Nanobody substitutions against a RelE/RelB antitoxin

The target was the antitoxin of a RelE/RelB toxin-antitoxin system from Thermoactinomycetaceae.

Target sequence: MLMQPALSTDVRKNWSEFFDMVVRGKPQAVQRNRDLAMFIALPHMREILKRYRFTLEIIQEDDGSFTGELQEVDLMWNTDSIDQLKKILAQDLMEYARNYMEEFNLHFHSPNRRDHFPYVLHVLIHDNLVDIVKLIDGDLERT

Starting nanobody, numbered sequentially along the chain: QVQLQESGGGLVQPGGSLRLSCAASGTTLSNRENGWYRQAPGKERELVASIFPRAGPAYAESVEGRFTISRDNVKNTLYLQMNSLKPEDTAMYYCRDWSSDSWGQGTQVTVSS

Folding the sequences together gives this model.
């Protein structure tokens, strides 16, 4: 590893100094035996994750209802009320992100779910539904 | 008002097969992630299979290649085809709809020689 890790015993002895280095300085690697982990301040994580956004595509169905789909995570919703479509999809996205982490081993180790992880993590570092709606790009009237 | 009802469990010999069904009402399964969990006595529930609207299914390593999750959107029913059953597959099996955070009552699968 090109980044020099700190030993876990040294981090434990000097936790306050280490945490301050991460938050006010830079990302740090930590090693315990053969295991490596990284500590990254939330602002730096936001910078890494900022490109992971959702693309909404909308189709009007033969019965006049609307189907919206988030392309990056394959979530979809059908509704008669197009005005609520982004909000409903954002709610489903928050639930999926929570479920992904609740069942991380199954989702992350599945070939068709692994690529969802940075999107899932980007959702989870936000505080509320309004913030998640802002991650969804697309015109509600676009075909 | 959401109801999920599992069926299709039973007693089967090792190497046998069962097909579980989960009929849903009050929710539409086709638009969201759904899954099958199992719980053996004295153990925590574990997710064994999940399915998305368009993405392919995902499986726990312990059942991959033996179990197949599927969904019939017309019948609003989730299925689990279980082949090559082993004694360690013995458990109560539950379907779950994450969107409504709903569970069924479960169906017992017992694999015994």
């Amino acid at each position: 590893m090109l980044m020099q890790p700190a030993l876990s015993t040294d981090v434990r002895k000097n936790w306050s100094e280490f945490f301050d280095m991460v938050v006010r300085g830079k990302p740090q690697a930590v090693q315990r035996n053969r295991d490596l982990a990284m500590f990254i301040a939330l602002p730096h994580m936001r910078e890494i994750l900022k490109r992971y956004r959702f693309t909404l595509e909308i189709i009007q169905e033969d019965d006049g209802s609307f189907t919206g789909e988030l392309q990056e995570v394959d979530l979809m919703w059908n509704t008669d009320s197009i005005d609520q479509l982004k909000k409903i999809l954002a709610q489903d996205l928050m639930e999926y992100a929570r479920n992904y982490m609740e069942e991380f081993n199954l989702h992350f180790h599945s070939p068709n779910r692994r690529d969802h992880f940075p999107y899932v993590l980007h959702v989870l570092i936000h505080d509320n539904l309004v913030d998640i709606v802002k991650l969804i790009d697309g015109d509600l009237e676009r075909t | 008002q959401v109801q999920l009802q599992e069926s299709g469990g039973g007693l089967v010999q090792p190497g046998g097969s069962l097909r579980l069904s989960c009929a849903a009402s009050g929710t539409t399964l086709s638009n969201r992630e759904n899954g099958w969990y199992r719980q053996a006595p004295g153990k925590e529930r574990e997710l064994v299979a999940s399915i998305f609207p368009r993405a392919g299914p995902a499986y726990a390593e312990s059942v991959e290649g033996r179990f197949t999750i599927s969904r019939d959107n017309v019948k609003n029913t989730l299925y689990l085809q279980m082949n090559s059953l082993k004694p360690e597959d013995t458990a109560m099996y539950y379907c779950r709809d994450w969107s409504s955070d709903s569970w069924g009552q479960g169906t017992q699968v017992t694999v015994s020689s």

All structures and effects on binding here were computed, so they are plausible estimates rather than measurements.

The first candidate combined N to Y at position 31, A to Q at position 58 and W to N at position 98. In the starting binder, N31 lay against target W77, A58 touched target L106 and R113, and W98 packed and hydrogen-bonded with target N99. On a quick pass, the trio seemed to hurt predicted binding badly. No reliable pose emerged to show which substitution was responsible, and the starting design remained the incumbent.

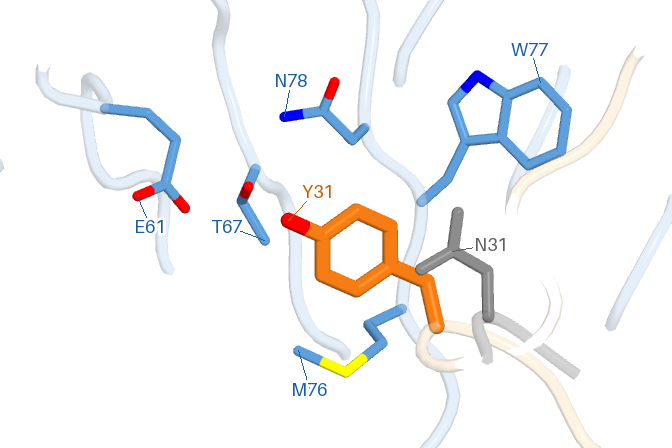
N to Y at position 31 near target M76, W77 and N78, with the old side chain gray, the new one orange and target residues blue. The close-ups each come from a single predicted structure, whose polar contacts are dashed; a bond that most other predictions lack is treated as absent in the text.

The next candidate changed P to L at position 57, in CDR2, where the proline backbone hydrogen-bonded to target N112. The model suggested that this hindered recognition of the target, and proline stayed. The variant could not be placed with confidence, but the rigid proline ring may have helped shape the loop for that bond.

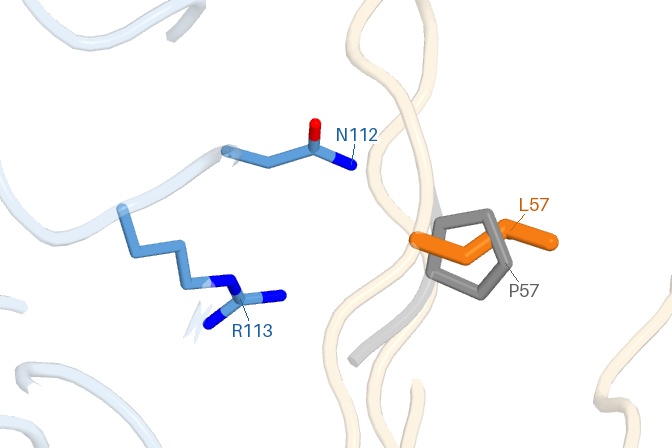
P to L at position 57, with target N112 and R113.

A to M at position 55 replaced a small CDR2 side chain that touched target D74. Relative to the incumbent, it improved predicted binding and was carried forward. Methionine reached target Y96, R113 and H116, probably because a long, flexible, nonpolar chain could cover surfaces beyond the reach of alanine. Binder E33 and W98 gained hydrogen bonds to target N99 and E102 respectively, while binder F52, P53 and R54 gave up some packing.

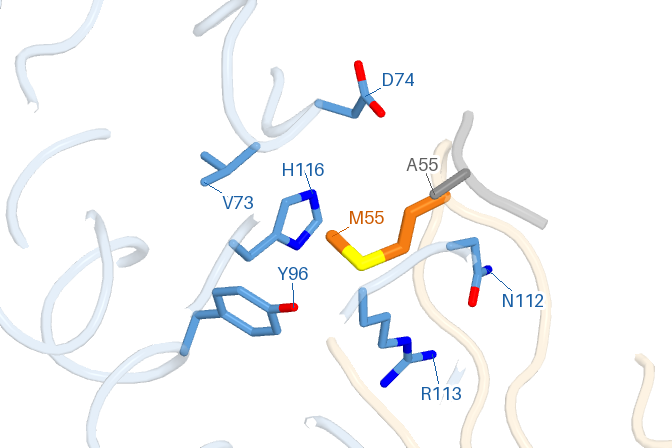
A to M at position 55, with target D74, Y96, R113 and H116.

M to H at position 55 came with A to S at position 58 and S to W at position 99. Binder M55 had touched target Y96, R113 and H116, A58 had touched target L106 and R113, and the S99 backbone had bonded to target E95. In this mutant, predicted binding was diminished, and the set was dropped. The binder sat differently, with H55 hydrogen-bonded to target D74, S58 bonded to target N112, and W99 meeting target L75 and N99. These contacts may not have repaid the lost packing, though the shift obscured individual effects.

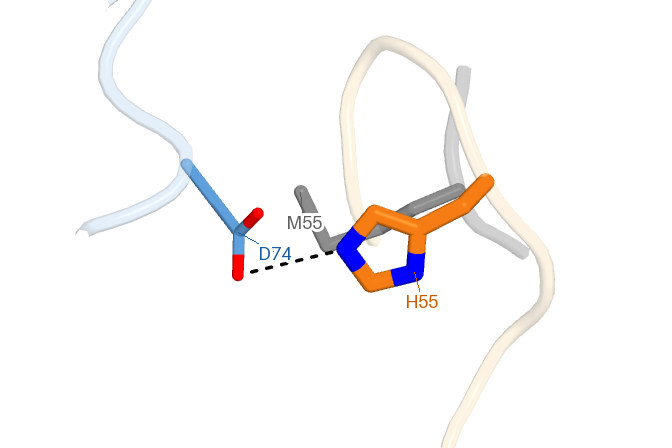
M to H at position 55 beside target D74, with the old binder laid onto the new pose.

Another candidate changed CDR1 with N to W at position 31, R to Y at position 32 and E to S at position 33. N31 had touched target W77, R32 had formed a salt bridge with target D92, and E33 had paired with target R113 while hydrogen-bonding to target N99 and H107. The predicted consequence for complex formation was a large loss, so the incumbent stood. There was no dependable pose, but removing both charged partners was a plausible cause.

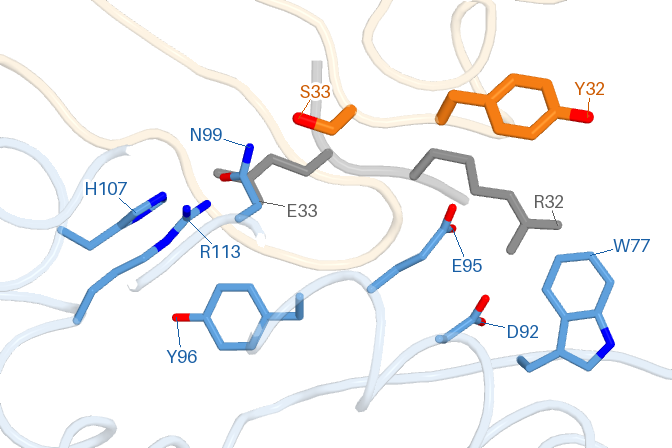
E to S at position 33 and R to Y at position 32, with target W77, D92, N99, H107 and R113.

A to R at position 58 was paired with R to S at position 96. Binder A58 had rested against target L106 and R113, and binder R96 had made a salt bridge with target E102. At first look, the pair seemed very damaging to modelled binding and was not kept. Its placement was uncertain. A new positive charge beside target R113, the missing salt bridge, or both could have been responsible.

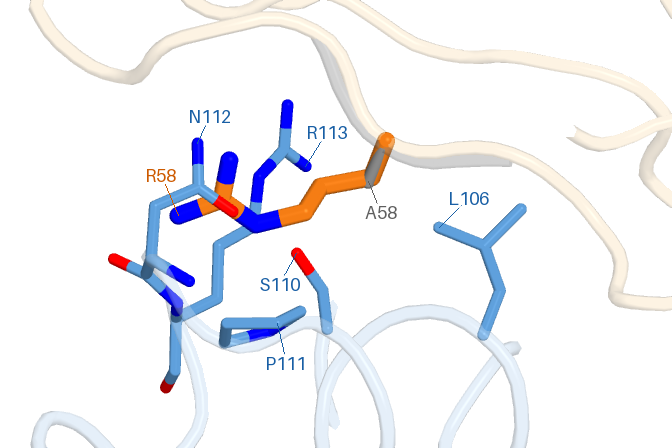
A to R at position 58, laid onto the earlier design's pose, with target L106, N112 and R113.

M to S at position 55 shortened the side chain lying against target Y96, R113 and H116. The model indicated poorer recognition, and methionine was retained. Serine offered only a backbone hydrogen bond to target D74. Binder F52 picked up packing with target R113 and H116, but binder Y37 lost its hold on target E103. This single substitution supported the idea that position 55 needed nonpolar reach.

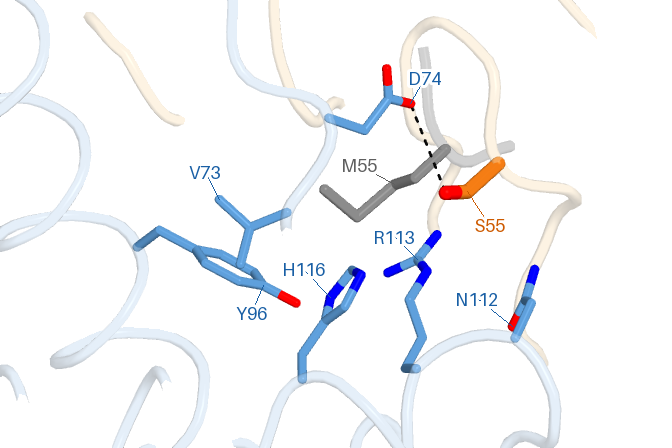
M to S at position 55, with target D74, Y96, R113 and H116.

The following candidate joined E to S at position 33, F to I at position 52 and Y to F at position 59. Binder E33 had engaged target N99, H107 and R113, F52 had lain against target L75 and Y96, and Y59 had only grazed target L106. Compared with the incumbent, the variant sharply reduced predicted binding and was discarded. No trustworthy pose was found. Loss of the glutamate's bonds or of the ring at position 52 seemed likelier to matter than the hydroxyl at position 59.

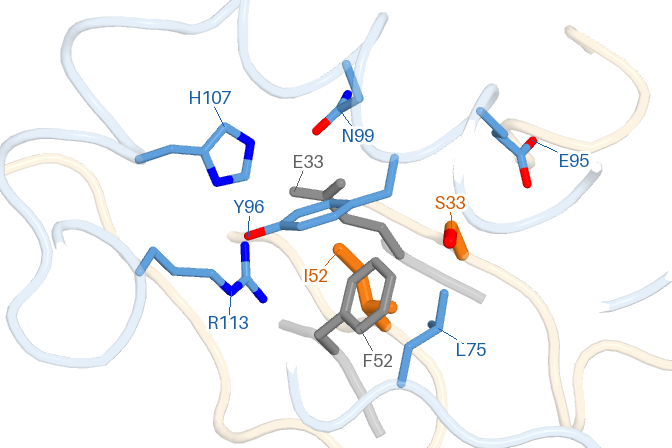
F to I at position 52 and E to S at position 33, with target L75, Y96, N99, H107 and R113.

F to Y at position 52 was tried with W to M at position 98. The phenylalanine had contacted target L75 and Y96, and the tryptophan had hydrogen-bonded to target N99 and E102. This mutant's predicted binding was greatly enhanced, and it became the incumbent. Y52 kept the same partners, M98 packed against target N99 without the tryptophan's hydrogen bonds, and binder S99 gained a hydrogen bond to target E95. These modest changes did not explain so large a gain, and neither substitution could be credited alone.

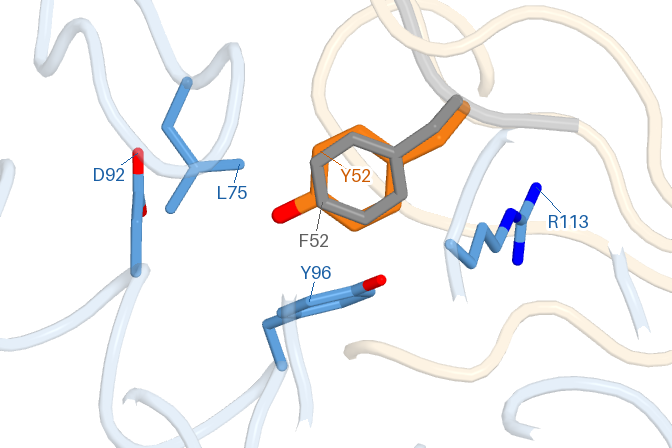
F to Y at position 52, with target L75, D92, Y96 and R113.

Next came I to V at position 51, R to N at position 54 and A to M at position 58. Binder I51 had brushed target R113, R54 had paired with target E69 and touched target D74 and M76, and A58 had met target L106 and R113. The expected consequence for the complex was a heavy loss, and none was kept. The pose was unresolved. Every candidate replacing A58 had fared worse, hinting that alanine suited the site, although it was never changed alone.

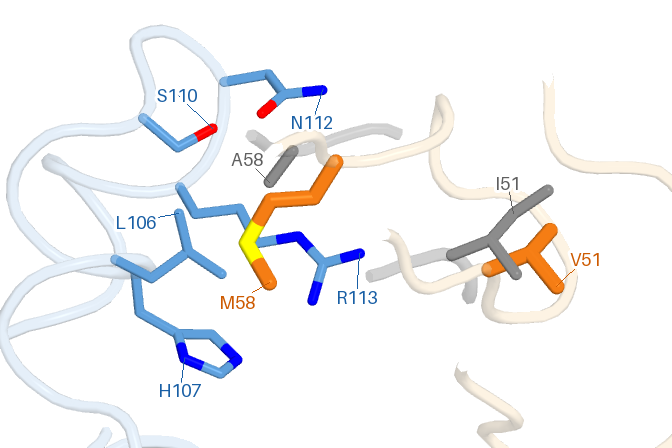
A to M at position 58 and I to V at position 51, with target L106, H107, N112 and R113.

R to Y at position 32 accompanied G to S at position 56 and P to N at position 57. Binder R32 had touched target W77 and formed salt bridges with target D92 and E95, while the G56 and P57 backbones had bonded to target R113 and N112 respectively. A quick assessment predicted much weaker binding, leaving the incumbent in place. Y32 retained only the packing. S56 kept its backbone bond and added a bond to target N112, but N57 made no stable contact and binder M55 lost its backbone bond to target N112. Lost charge pairing and an altered loop may both have contributed.

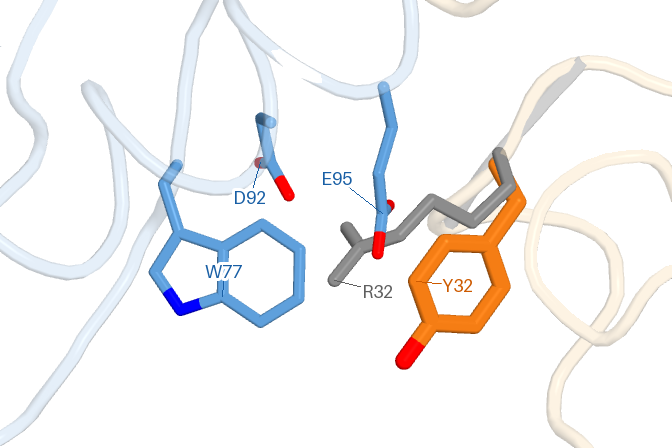
R to Y at position 32, with target W77, D92 and E95.

M to S at position 55 was then combined with M to W at position 98. Binder M55 had packed against target L75, Y96 and H116, and M98 against target N99. The model suggested that the pair severely hindered recognition, so both methionines stayed. S55 held only a backbone bond to target N112, while W98 regained its hydrogen bond to target E102. That bond apparently could not offset the missing packing, and tryptophan may have carried a cost of its own.

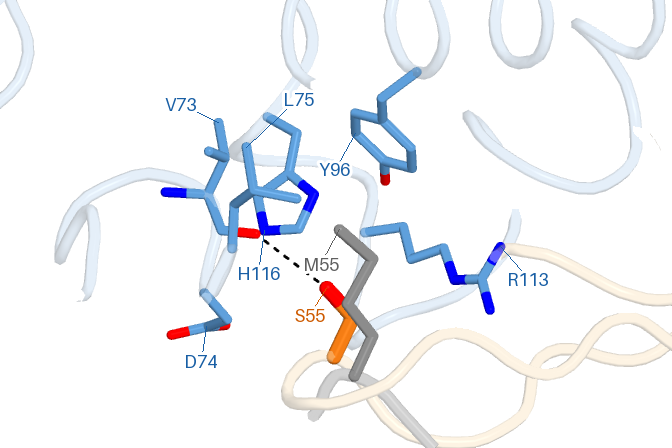
M to S at position 55, with target L75, Y96, R113 and H116.

Another candidate carried S to V at position 50, G to Y at position 56 and P to W at position 57. Binder S50 and the G56 backbone had hydrogen-bonded to target R113, and the P57 backbone to target N112. Against the incumbent, this variant greatly reduced computed binding and was set aside. It had no convincing pose. Valine lacked the serine hydroxyl, and two bulky rings may have distorted the glycine-proline segment.

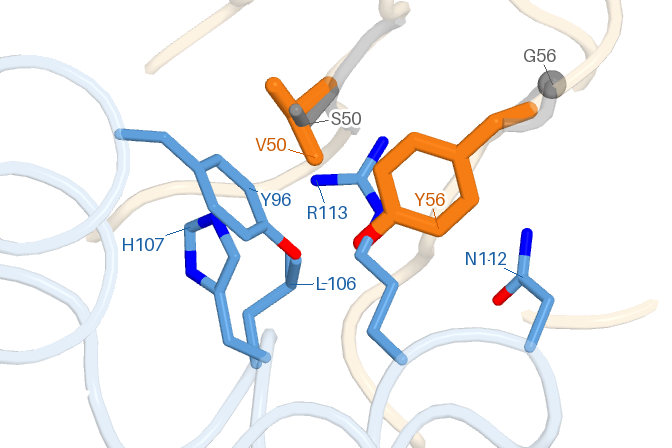
G to Y at position 56 and S to V at position 50, laid onto the earlier design's pose, with target Y96, N112 and R113.

Y to W at position 52 enlarged the ring that lay against target L75 and Y96. Predicted binding was enhanced in this mutant, which became the incumbent. Tryptophan kept both contacts and extended to target D92 and E95, probably because its broader face covered more of that helix. Binder R32 shifted its packing from target W77 to target E95.

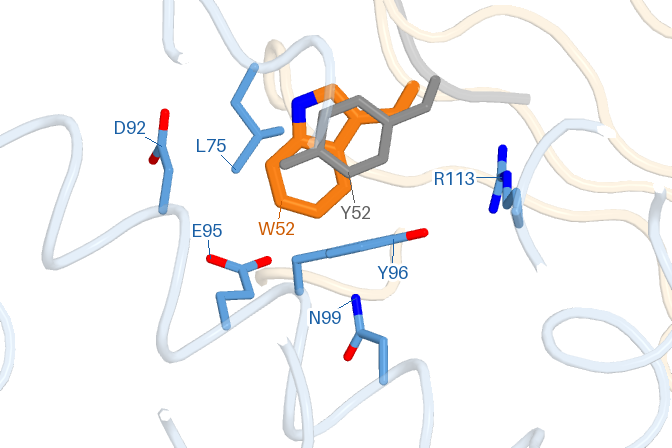
Y to W at position 52, with target L75, D92, E95 and Y96.

L to I at position 29, N to E at position 31 and R to Y at position 54 were made together. Binder L29 had no consistent target contact, N31 had skimmed target W77, and R54 had paired with target E69 and touched target M76. The predicted consequence for complex formation was a gain, and all three were carried forward. I29 still made no stable contact, E31 packed against target W77, and Y54 hydrogen-bonded to target E69 while lying across E69, D74 and M76. Binder R32 returned to target W77, and binder M55 reached target D74. Broader packing may have outweighed the lost salt bridge, but no substitution was isolated.

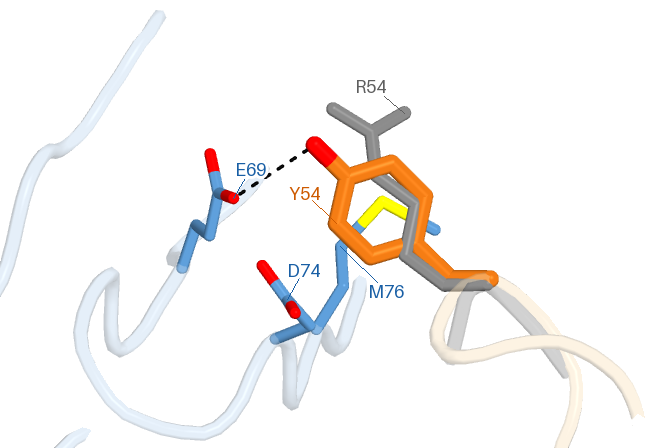
R to Y at position 54, with target E69, D74 and M76.

I to L at position 51 altered a residue in only glancing contact with target R113. On a quick pass, it seemed to hurt predicted binding, and isoleucine stayed. Leucine touched the target just as lightly. Binder G56 gained a backbone bond to target N112, but binder R32 lost packing against target W77, D92 and E95. The local contacts did not explain the result, which may have been indirect.

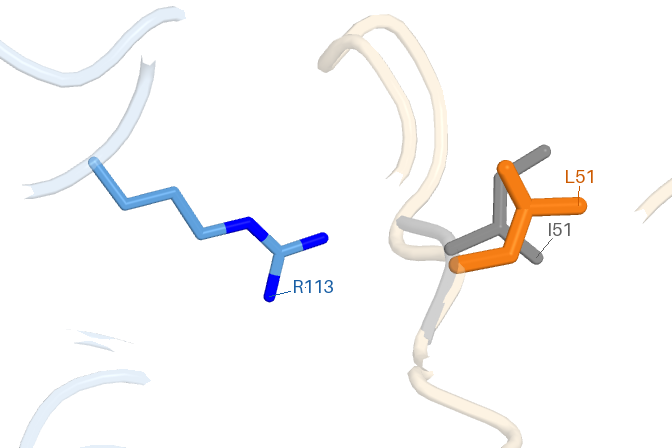
I to L at position 51, with target R113.

E to T at position 33 replaced the glutamate that paired with target R113 and hydrogen-bonded to target N99 and H107. The model suggested that this strongly hindered recognition, and glutamate was kept. Threonine made no lasting contact, and binder R32 lost its contacts with target W77 and D92. New backbone bonds from binder S50 and G56 did not compensate. Short and uncharged, like the serine tried earlier, threonine probably could not bridge these polar partners.

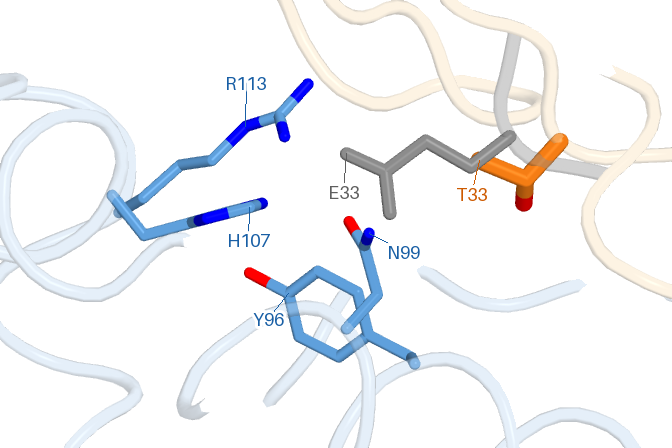
E to T at position 33, with target Y96, N99, H107 and R113.

The best design differed from the start by I29, E31, W52, Y54, M55 and M98. It was predicted to bind far better, with a confidently modelled interface.

Final sequence: QVQLQESGGGLVQPGGSLRLSCAASGTTISERENGWYRQAPGKERELVASIWPYMGPAYAESVEGRFTISRDNVKNTLYLQMNSLKPEDTAMYYCRDMSSDSWGQGTQVTVSS

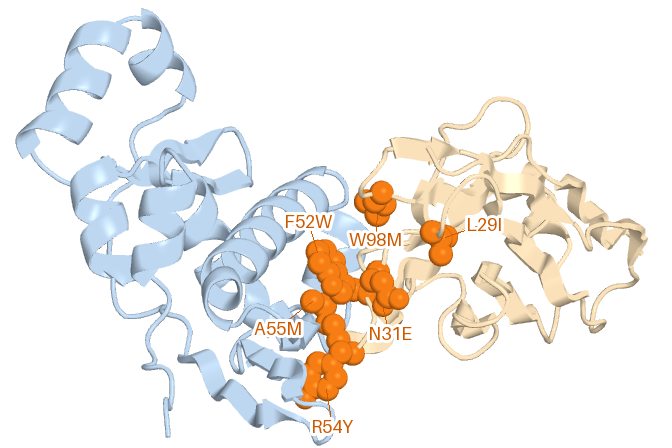
The final complex, with the target pale blue, the binder pale orange and side chains that differ from the start as orange spheres.

Overall, the predictions favored a binder that combined broad CDR2 packing with specific charge pairs. Single substitutions gave the clearest support for glutamate at position 33 facing target R113, a large aromatic at position 52 against target L75 and Y96, and a long nonpolar methionine at position 55 reaching target Y96 and H116. They also favored keeping I51 and P57. Binder E31, Y54 and M98, against target W77, the E69 to M76 region and N99 respectively, were favored only within combinations.

The preferred designs also kept binder R32 and R96 opposite target D92 and E102, small residues S50, G56 and A58 around target R113, and the untested framework residues Y37 and L47 against target E103. The predictions argued against short polar residues at positions 33 and 55 and, less certainly, against removing those arginines or adding bulk at positions 56 to 58.